# A helical minibinder against ribosome-binding factor A

Ribosome-binding factor A is a bacterial protein that helps the small ribosomal subunit mature. This one came from a Chloroflexota bacterium, and the sequence used may be a single domain. Its binding site spanned several β-strands, their neighbouring loops and the C-terminal helix, which the 94-residue binder met mainly with helices 1 and 3.

Target sequence: MTRRTDRIAGLLQREIGRLTTGRLKDPRLSRFVTIAHVKVSADLGHATVAVTVAGTQDDAREALAGLRSASGYIKRELHQRLNLKRTPELHFVRDTAIEEGDRVLSLLDDIKEQG

Starting binder: DDDDDEEEAQKIFQKSDSLLYEIIKKVPEITSLKELKKAVKDIKDESEKIEKKAKKALKKRKKKGDKGGKQIDEALRDALLILKQIDKIAKALD

Predicted starting complex, target first:
Amino acid sequence: MTRRTDRIAGLLQREIGRLTTGRLKDPRLSRFVTIAHVKVSADLGHATVAVTVAGTQDDAREALAGLRSASGYIKRELHQRLNLKRTPELHFVRDTAIEEGDRVLSLLDDIKEQG
Amino acid sequence: DDDDDEEEAQKIFQKSDSLLYEIIKKVPEITSLKELKKAVKDIKDESEKIEKKAKKALKKRKKKGDKGGKQIDEALRDALLILKQIDKIAKALD
């Protein structure tokens, strides 16, 4: 993990968020989505884009399908806006922030029992 | 009108999610419980401002009897669930 991949991940998170908020007109993207985090592979060829979607699991599935359908457009827009030598291939996945928060709570409970 | 409510709900949901995720990211990075308590307390303080906005927005929409924004209400309620999680984490660190 390098500072370069972290910097690129931050740029991708910001720009993909901008695009999903205002530029995509796919009806499947009418849900409220958040780009929770981006991880970029060491060779800079792939980026995993974790997306949080308001609503049900079906709503999340529909929003992810829309993002995947639009990935070519998103990649092209990223290439034009970010002066990158190569724009990573985008892999959209569902983020589970609430479940991860539960894991943090379990960790904190374990620490208190040991203390 | 409805577009303004939608934009507000989106901002509230997005900010709530961002705040919780900042806590999640800090846990493996911080080597001191004191530092974690400080970071989480700062995030909790910000989350209280967002909670007030979310509750006010839901109350305003219920008072108007708005029927065209089920997903707007759903996003605001999901934001409140996220903010409740932040509160639980902050209390666990006390």

All structures and binding outcomes here were predicted by computation, and none was measured. At each step a script mutated the best binder so far, called the reference, and the variant was compared with it.

## Along the target's C-terminal helix

The first step was Ile82His, in binder helix 3, where the isoleucine had packed against the target's Ile98. The predicted effect on binding was about neutral, and the reference stayed. Histidine kept the same contact, suggesting that its ring could stand in for the aliphatic side chain.

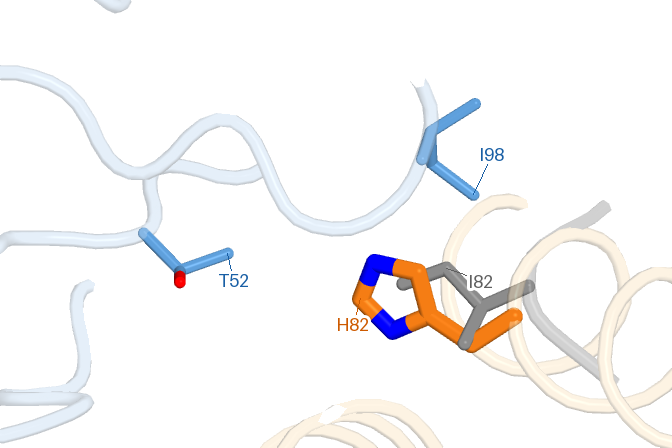
Ile82His near target Thr52 and Ile98, with the old side chain gray, the new one orange and target residues blue. Here and below, any dashes link polar atoms that lie close in one sampled model; the description keeps to bonds found in a majority of the models.

Asp94Ile changed the binder's terminal residue, which had only grazed the target's Lys112. For this variant, the predicted strength of binding shrank sharply, and it was dropped. No reliable binding pose emerged. A negative charge may have suited the helix end and the nearby lysine, but so faint a contact hardly explained the loss.

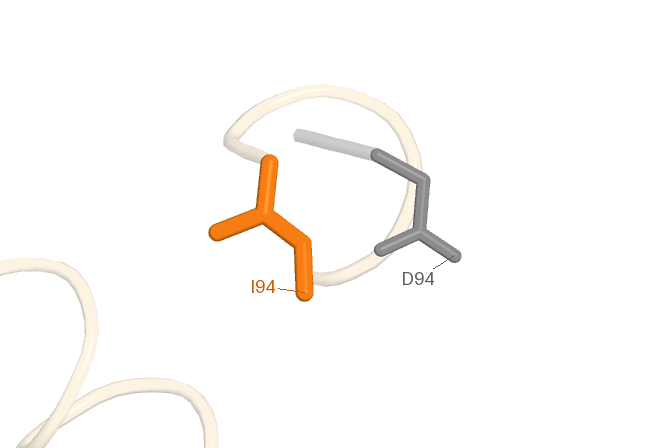
Asp94Ile, with the variant laid onto the earlier pose and no target residue close enough to draw.

Lys88Glu/Ile89Tyr/Ala92Val came next. Binder Lys88 had lain against target Leu105, Ile89 against Val104 and Leu105, and Ala92 against Leu108, with a backbone hydrogen bond to Lys112. With these mutations, the binder's modelled hold loosened greatly, and they were discarded. Again the binder could not be placed with confidence. Larger side chains may have crowded the two helices, or glutamate may have been repelled by the target's Asp102.

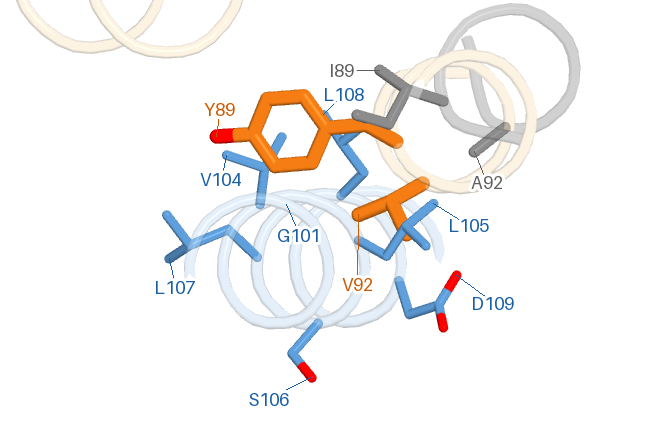
Ile89Tyr and Ala92Val laid onto the earlier pose, near target Val104, Leu105 and Leu108.

Leu36Phe/Lys88Arg altered a helix 2 leucine that brushed target Leu108, along with the lysine resting on Leu105. Predicted affinity rose, and the variant became the reference. Both new residues made much the same contacts as the old. Elsewhere, binder Gln14 and Gln71 gained hydrogen bonds to the target backbone, while Phe13 shifted from target Val53 and Ala54 toward Ala36. A small repositioning may have helped, though neither mutation could be credited alone.

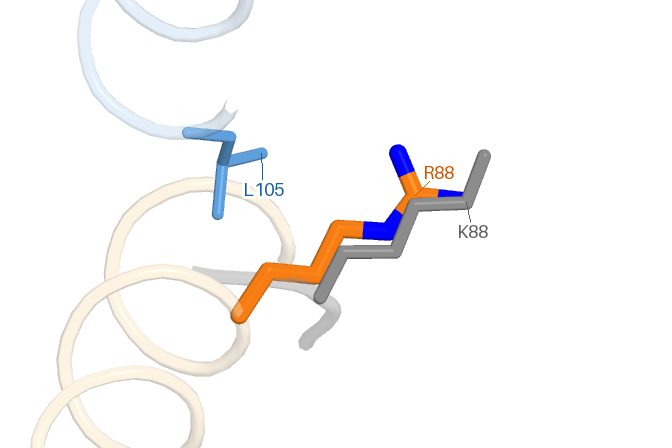
Lys88Arg beside target Leu105.

## Helix 1 and the neighbouring loops

Thr31Gly affected a binder loop residue that had no steady contact with the target. The computed effect on binding was negative, so threonine was kept. Glycine made no lasting contact either, but distant binder Gln71 lost its contacts with target Arg31 and the Phe32 backbone. A more flexible loop may have positioned the helices less well.

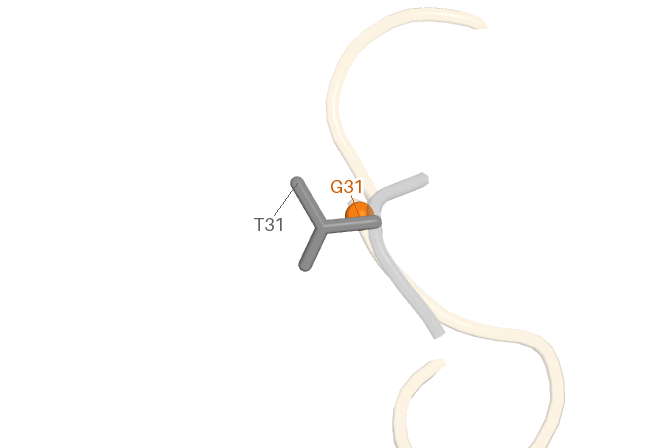
Thr31Gly, with the old binder laid onto the new pose and no target residue close enough to draw.

The next step was Asp17Pro/Gln71Asp/Leu93Ile. Binder Asp17 had hydrogen-bonded to target His37 but sat near the like-charged Asp95. Gln71 had packed on target Arg31 and Phe32 and bonded to the backbone there, and Leu93 had touched Leu108. The predicted strength of binding grew, making this the new reference.

Pro17 packed against target Ala36 and Thr52, Asp71 formed a salt bridge with Arg31, and Ile93 stayed on Leu108. Binder Glu6 also paired with Arg31. Removing a repulsion and adding attractions plausibly helped, although the mutations were not tested separately.

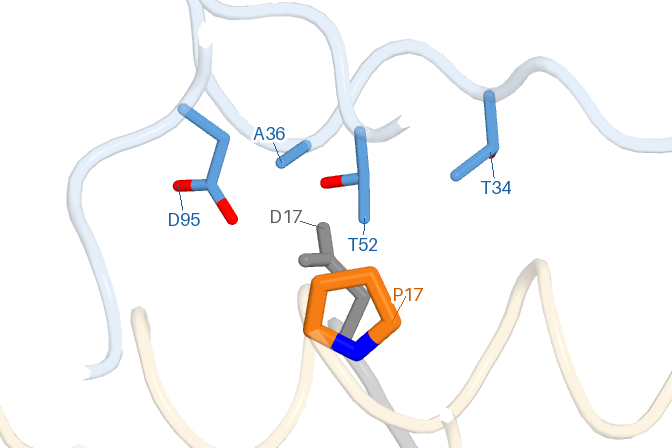
Asp17Pro among target Thr34, Ala36, Thr52 and Asp95, with the old binder laid onto the new pose.

In Leu20Asn/Tyr21Met/Asp71Ser, the binder's leucine had rested on target Ala97, and its aspartate had paired with Arg31. Its tyrosine had spanned Ala36, His37, Asp95 and Ala97, hydrogen-bonding to Asp95. The modelled hold on the target loosened, and the reference stood. Asn20 bonded to the Ala97 backbone, but Met21 reached only Ala36 and His37, and Ser71 scarcely met the target. The new bond apparently did not repay the lost tyrosine contacts and salt bridge.

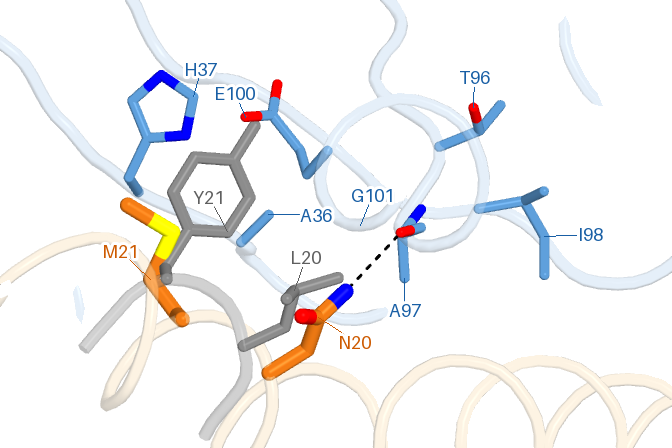
Tyr21Met and Leu20Asn near target Ala36, His37, Ala97 and Ile98.

Pro28Arg replaced a helix 1 proline with no persistent target contact. Predicted affinity fell steeply, and the mutation was rejected. Arginine formed a salt bridge with target Glu100 but also approached the positive Arg103, and binder Tyr21 lost its bond to Asp95. Repulsion, or the loss of a proline that shaped the helix end, may have outweighed the new ion pair.

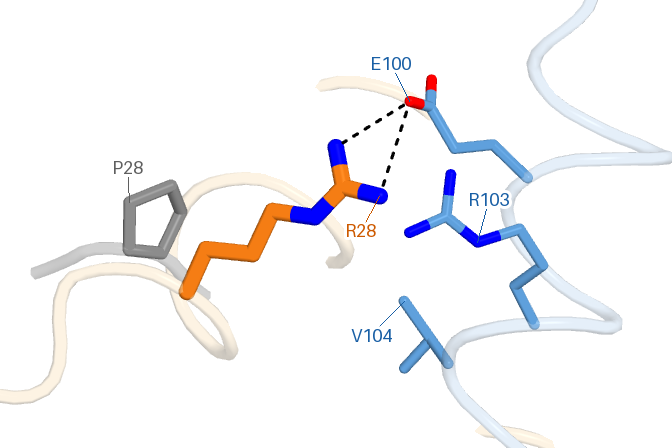
Pro28Arg beside target Glu100, Arg103 and Val104.

## The strands and the Asp95 loop

Ile82His was then tried on the current reference, where the isoleucine still lay against target Ile98. This time the predicted effect on binding was positive, and histidine was carried forward. It kept Ile98 and added a hydrogen bond to target Asp95, while binder Tyr21 extended to Ala50. The earlier neutral result suggested that the benefit depended on the intervening mutations, perhaps the removal of binder Asp17 from beside Asp95.

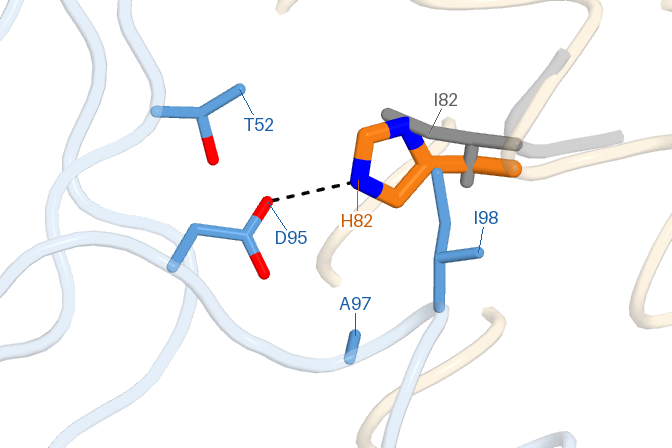
Ile82His among target Thr52, Asp95, Ala97 and Ile98.

Phe13Tyr/Tyr21Phe added a hydroxyl to one binder ring and removed it from another. Phe13 had covered target Phe32 to Thr34 and Thr52 to Ala54. Tyr21 had packed widely and bonded to target Asp95 and the backbone of Thr96 and Ala97. The computed strength of binding shrank greatly, and the pair was dropped. Tyr13 gained backbone bonds to target Val53 and Ala54, but Phe21 touched only His37, and binder His82 lost Asp95. The hydroxyl at position 21 had probably anchored that region.

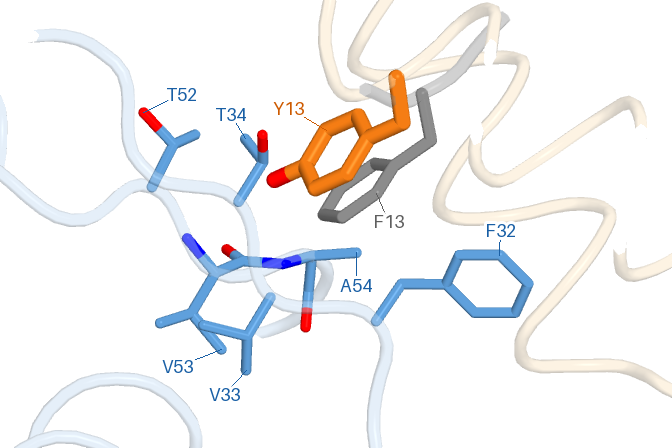
Phe13Tyr against target Phe32, Thr34, Thr52, Val53 and Ala54.

Gln10Ile/Tyr21Thr changed the same tyrosine, together with a glutamine that packed on target Phe32 and bonded to the Arg31 backbone. The binder's predicted hold loosened severely, and neither mutation was kept. Ile10 retained Phe32 but could not form the bond, while Thr21 only skimmed Ala97. Binder His82 again lost Asp95. Threonine has a hydroxyl, but was presumably too short to deliver it.

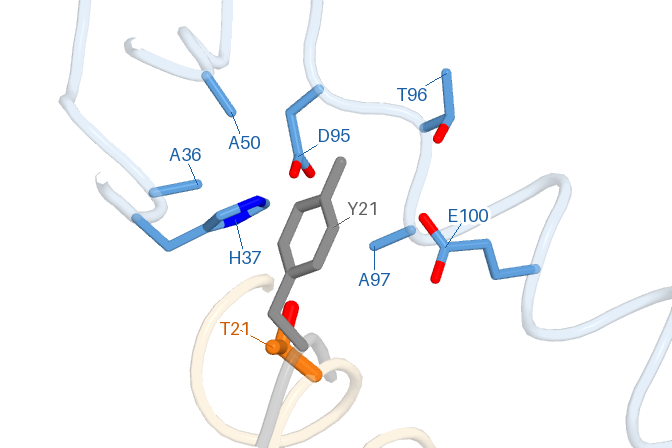
Tyr21Thr near target Ala36, His37, Asp95 and Ala97.

Phe13Tyr/His82Phe/Gln85Glu involved the ring covering the target's strands, the histidine bonded to target Asp95, and a glutamine bonded to Asp102 and the Ile98 backbone. Expected affinity fell, leaving the reference in place. Tyr13 again found the target backbone. Phe82 packed on Thr52, Ala97 and Ile98 without bonding to Asp95, and Glu85, though bonded to the Asp102 backbone, brought a like charge near that residue. Both of the latter changes seemed ill suited to this acidic patch.

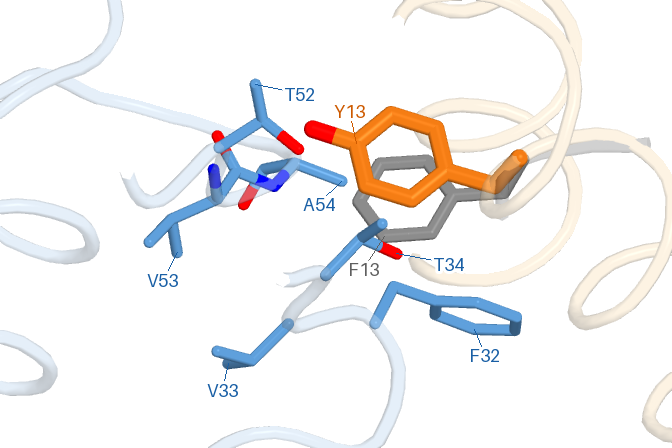
Phe13Tyr beside target Phe32, Val33, Thr34, Val53 and Ala54.

## The flanks of the interface

Phe36Asp changed the helix 2 ring, which by then packed against target Val104. The predicted effect on binding was strongly negative, and phenylalanine stayed. Aspartate made no steady contact, and binder Tyr21 lost target Ala36, Ala50 and its bond to Asp95. Since leucine and phenylalanine had both been accommodated, a charge here probably disturbed hydrophobic packing that supported the interface.

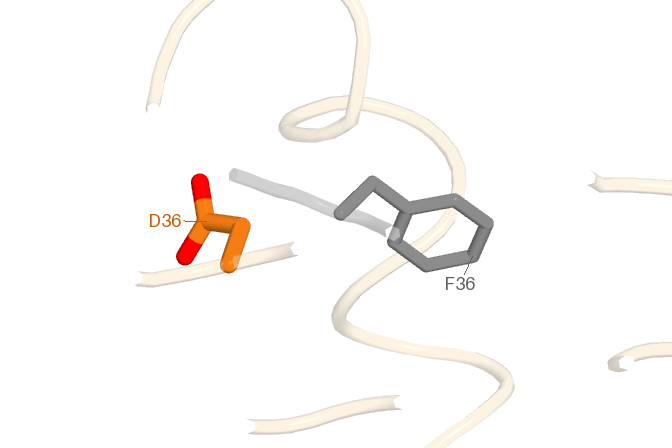
Phe36Asp, with the old binder laid onto the new pose and no target residue close enough to draw.

In Gln14Trp/Val27Ile/Ile89Thr, binder Gln14 had touched target Thr34, Val27 had touched Val104, and Ile89 had covered Val104 and Leu105. The modelled strength of binding shrank sharply, and the variant was set aside. Trp14 stayed on Thr34, but Ile27 lost steady contact and Thr89 barely reached Leu105. Uncovering the target helix's hydrophobic face was a likely cost.

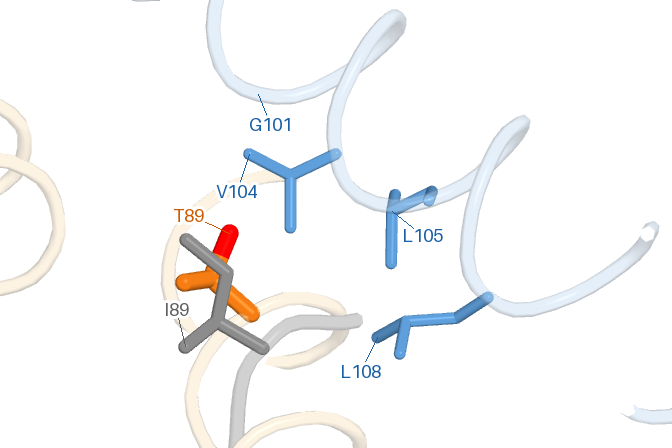
Ile89Thr facing target Gly101, Val104, Leu105 and Leu108.

Ile24Thr/Ala75Asn made two nonpolar binder positions polar. The isoleucine had lain on target Ala97 and Glu100, and the alanine on Phe32. The predicted hold loosened greatly, so the reference remained. Thr24 kept only Glu100. Asn75 still met Phe32, but binder Ala9 lost that ring and Glu6 lost its salt bridge to Arg31. Polar groups probably fitted these packing sites poorly.

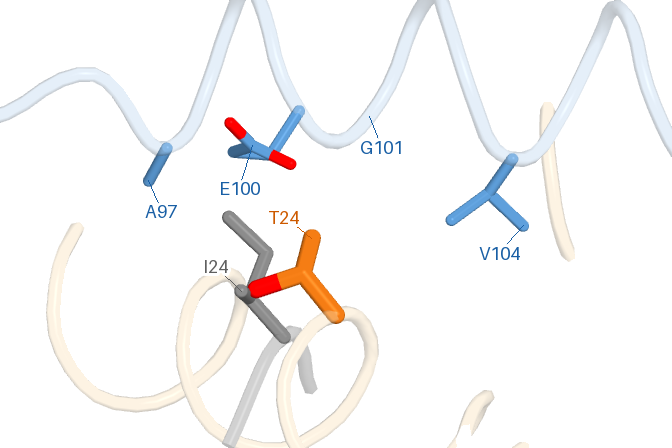
Ile24Thr near target Ala97, Glu100, Gly101 and Val104.

Val27Leu/Ala75Trp/Leu81Phe enlarged binder residues that had packed on target Val104, Phe32 and Ile98, respectively. Computed affinity fell a long way, and the mutations were discarded. Trp75 reached Phe32 and Ala54, and Phe81 kept Ile98, but Leu27 only grazed Val104 and Leu107. Binder Ala9 lost Phe32, and Gln10 lost its backbone bond, suggesting that the added bulk had displaced helix 1.

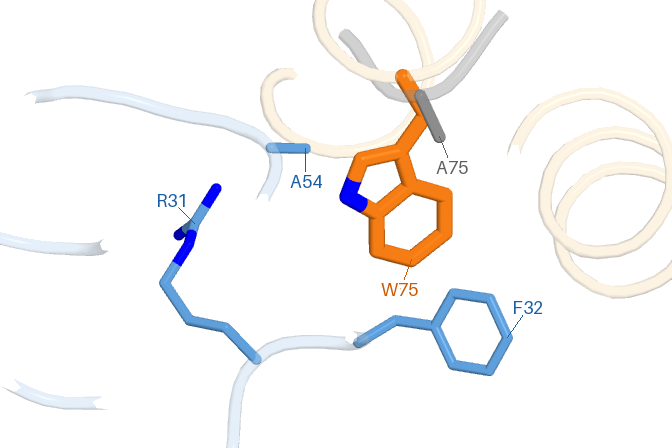
Ala75Trp beside target Arg31, Phe32 and Ala54.

Glu29Lys reversed a binder charge that sat near the target's like-charged Asp6. The predicted effect on binding was roughly neutral, and the reference was retained. Lysine formed a salt bridge with Asp6, while binder Leu20 slipped off Ile98. An ion pair at this edge may have been too exposed to water to add much.

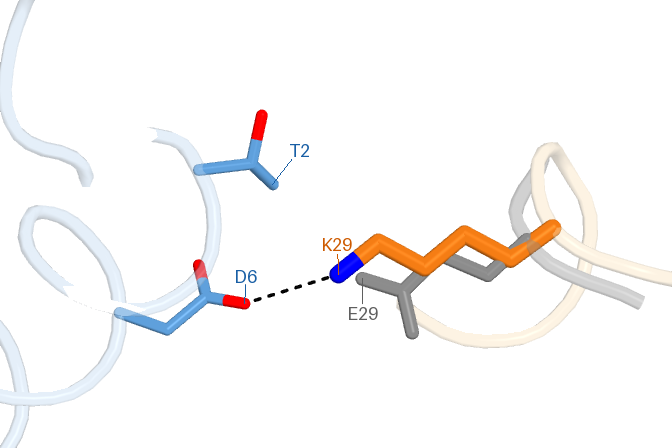
Glu29Lys near target Thr2 and Asp6.

## What the target wants from a binder

The best design carried Asp17Pro/Leu36Phe/Gln71Asp/Ile82His/Lys88Arg/Leu93Ile. It was predicted to bind far better than the starting binder, with a confidently modelled interface.

Final binder: DDDDDEEEAQKIFQKSPSLLYEIIKKVPEITSLKEFKKAVKDIKDESEKIEKKAKKALKKRKKKGDKGGKDIDEALRDALLHLKQIDRIAKAID

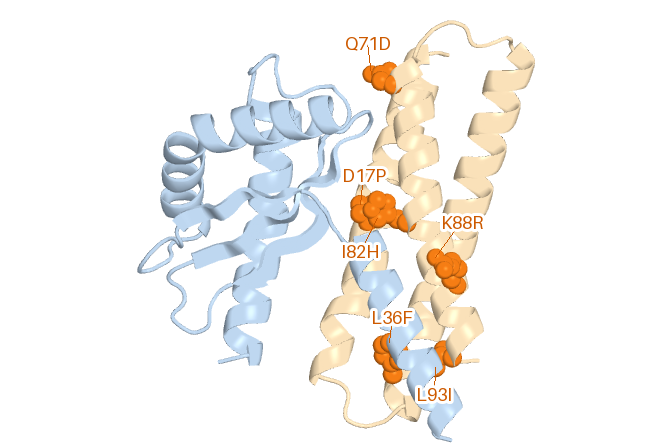
The final complex, with the target pale blue, the binder pale orange and side chains that differ from the start as orange spheres.

The predictions favored binder Tyr21 and His82 as hydrogen-bond partners for the target's Asp95, with uncharged Pro17 nearby. Every variant lacking Tyr21 fared worse, though each carried other mutations. Binder Phe13 covered the strands, and Gln85 and Arg88 complemented target Asp102. At the other end, target Arg31 was met by acidic Glu6 and Asp71, and Phe32 by small Ala9 and Ala75, with Gln10 bonding to the adjacent backbone.

From the target's Ala97 along its C-terminal helix, the models preferred closely fitting hydrophobic side chains at binder positions 20, 24, 27, 36, 81, 89, 92 and 93. They disfavored variants that added bulk or polarity at tight packing sites, or placed acids near target Asp95 and Asp102. They also favored keeping binder Pro28, Thr31 and Asp94, which made little or no contact, and gave no reward for a new salt bridge at the rim alone.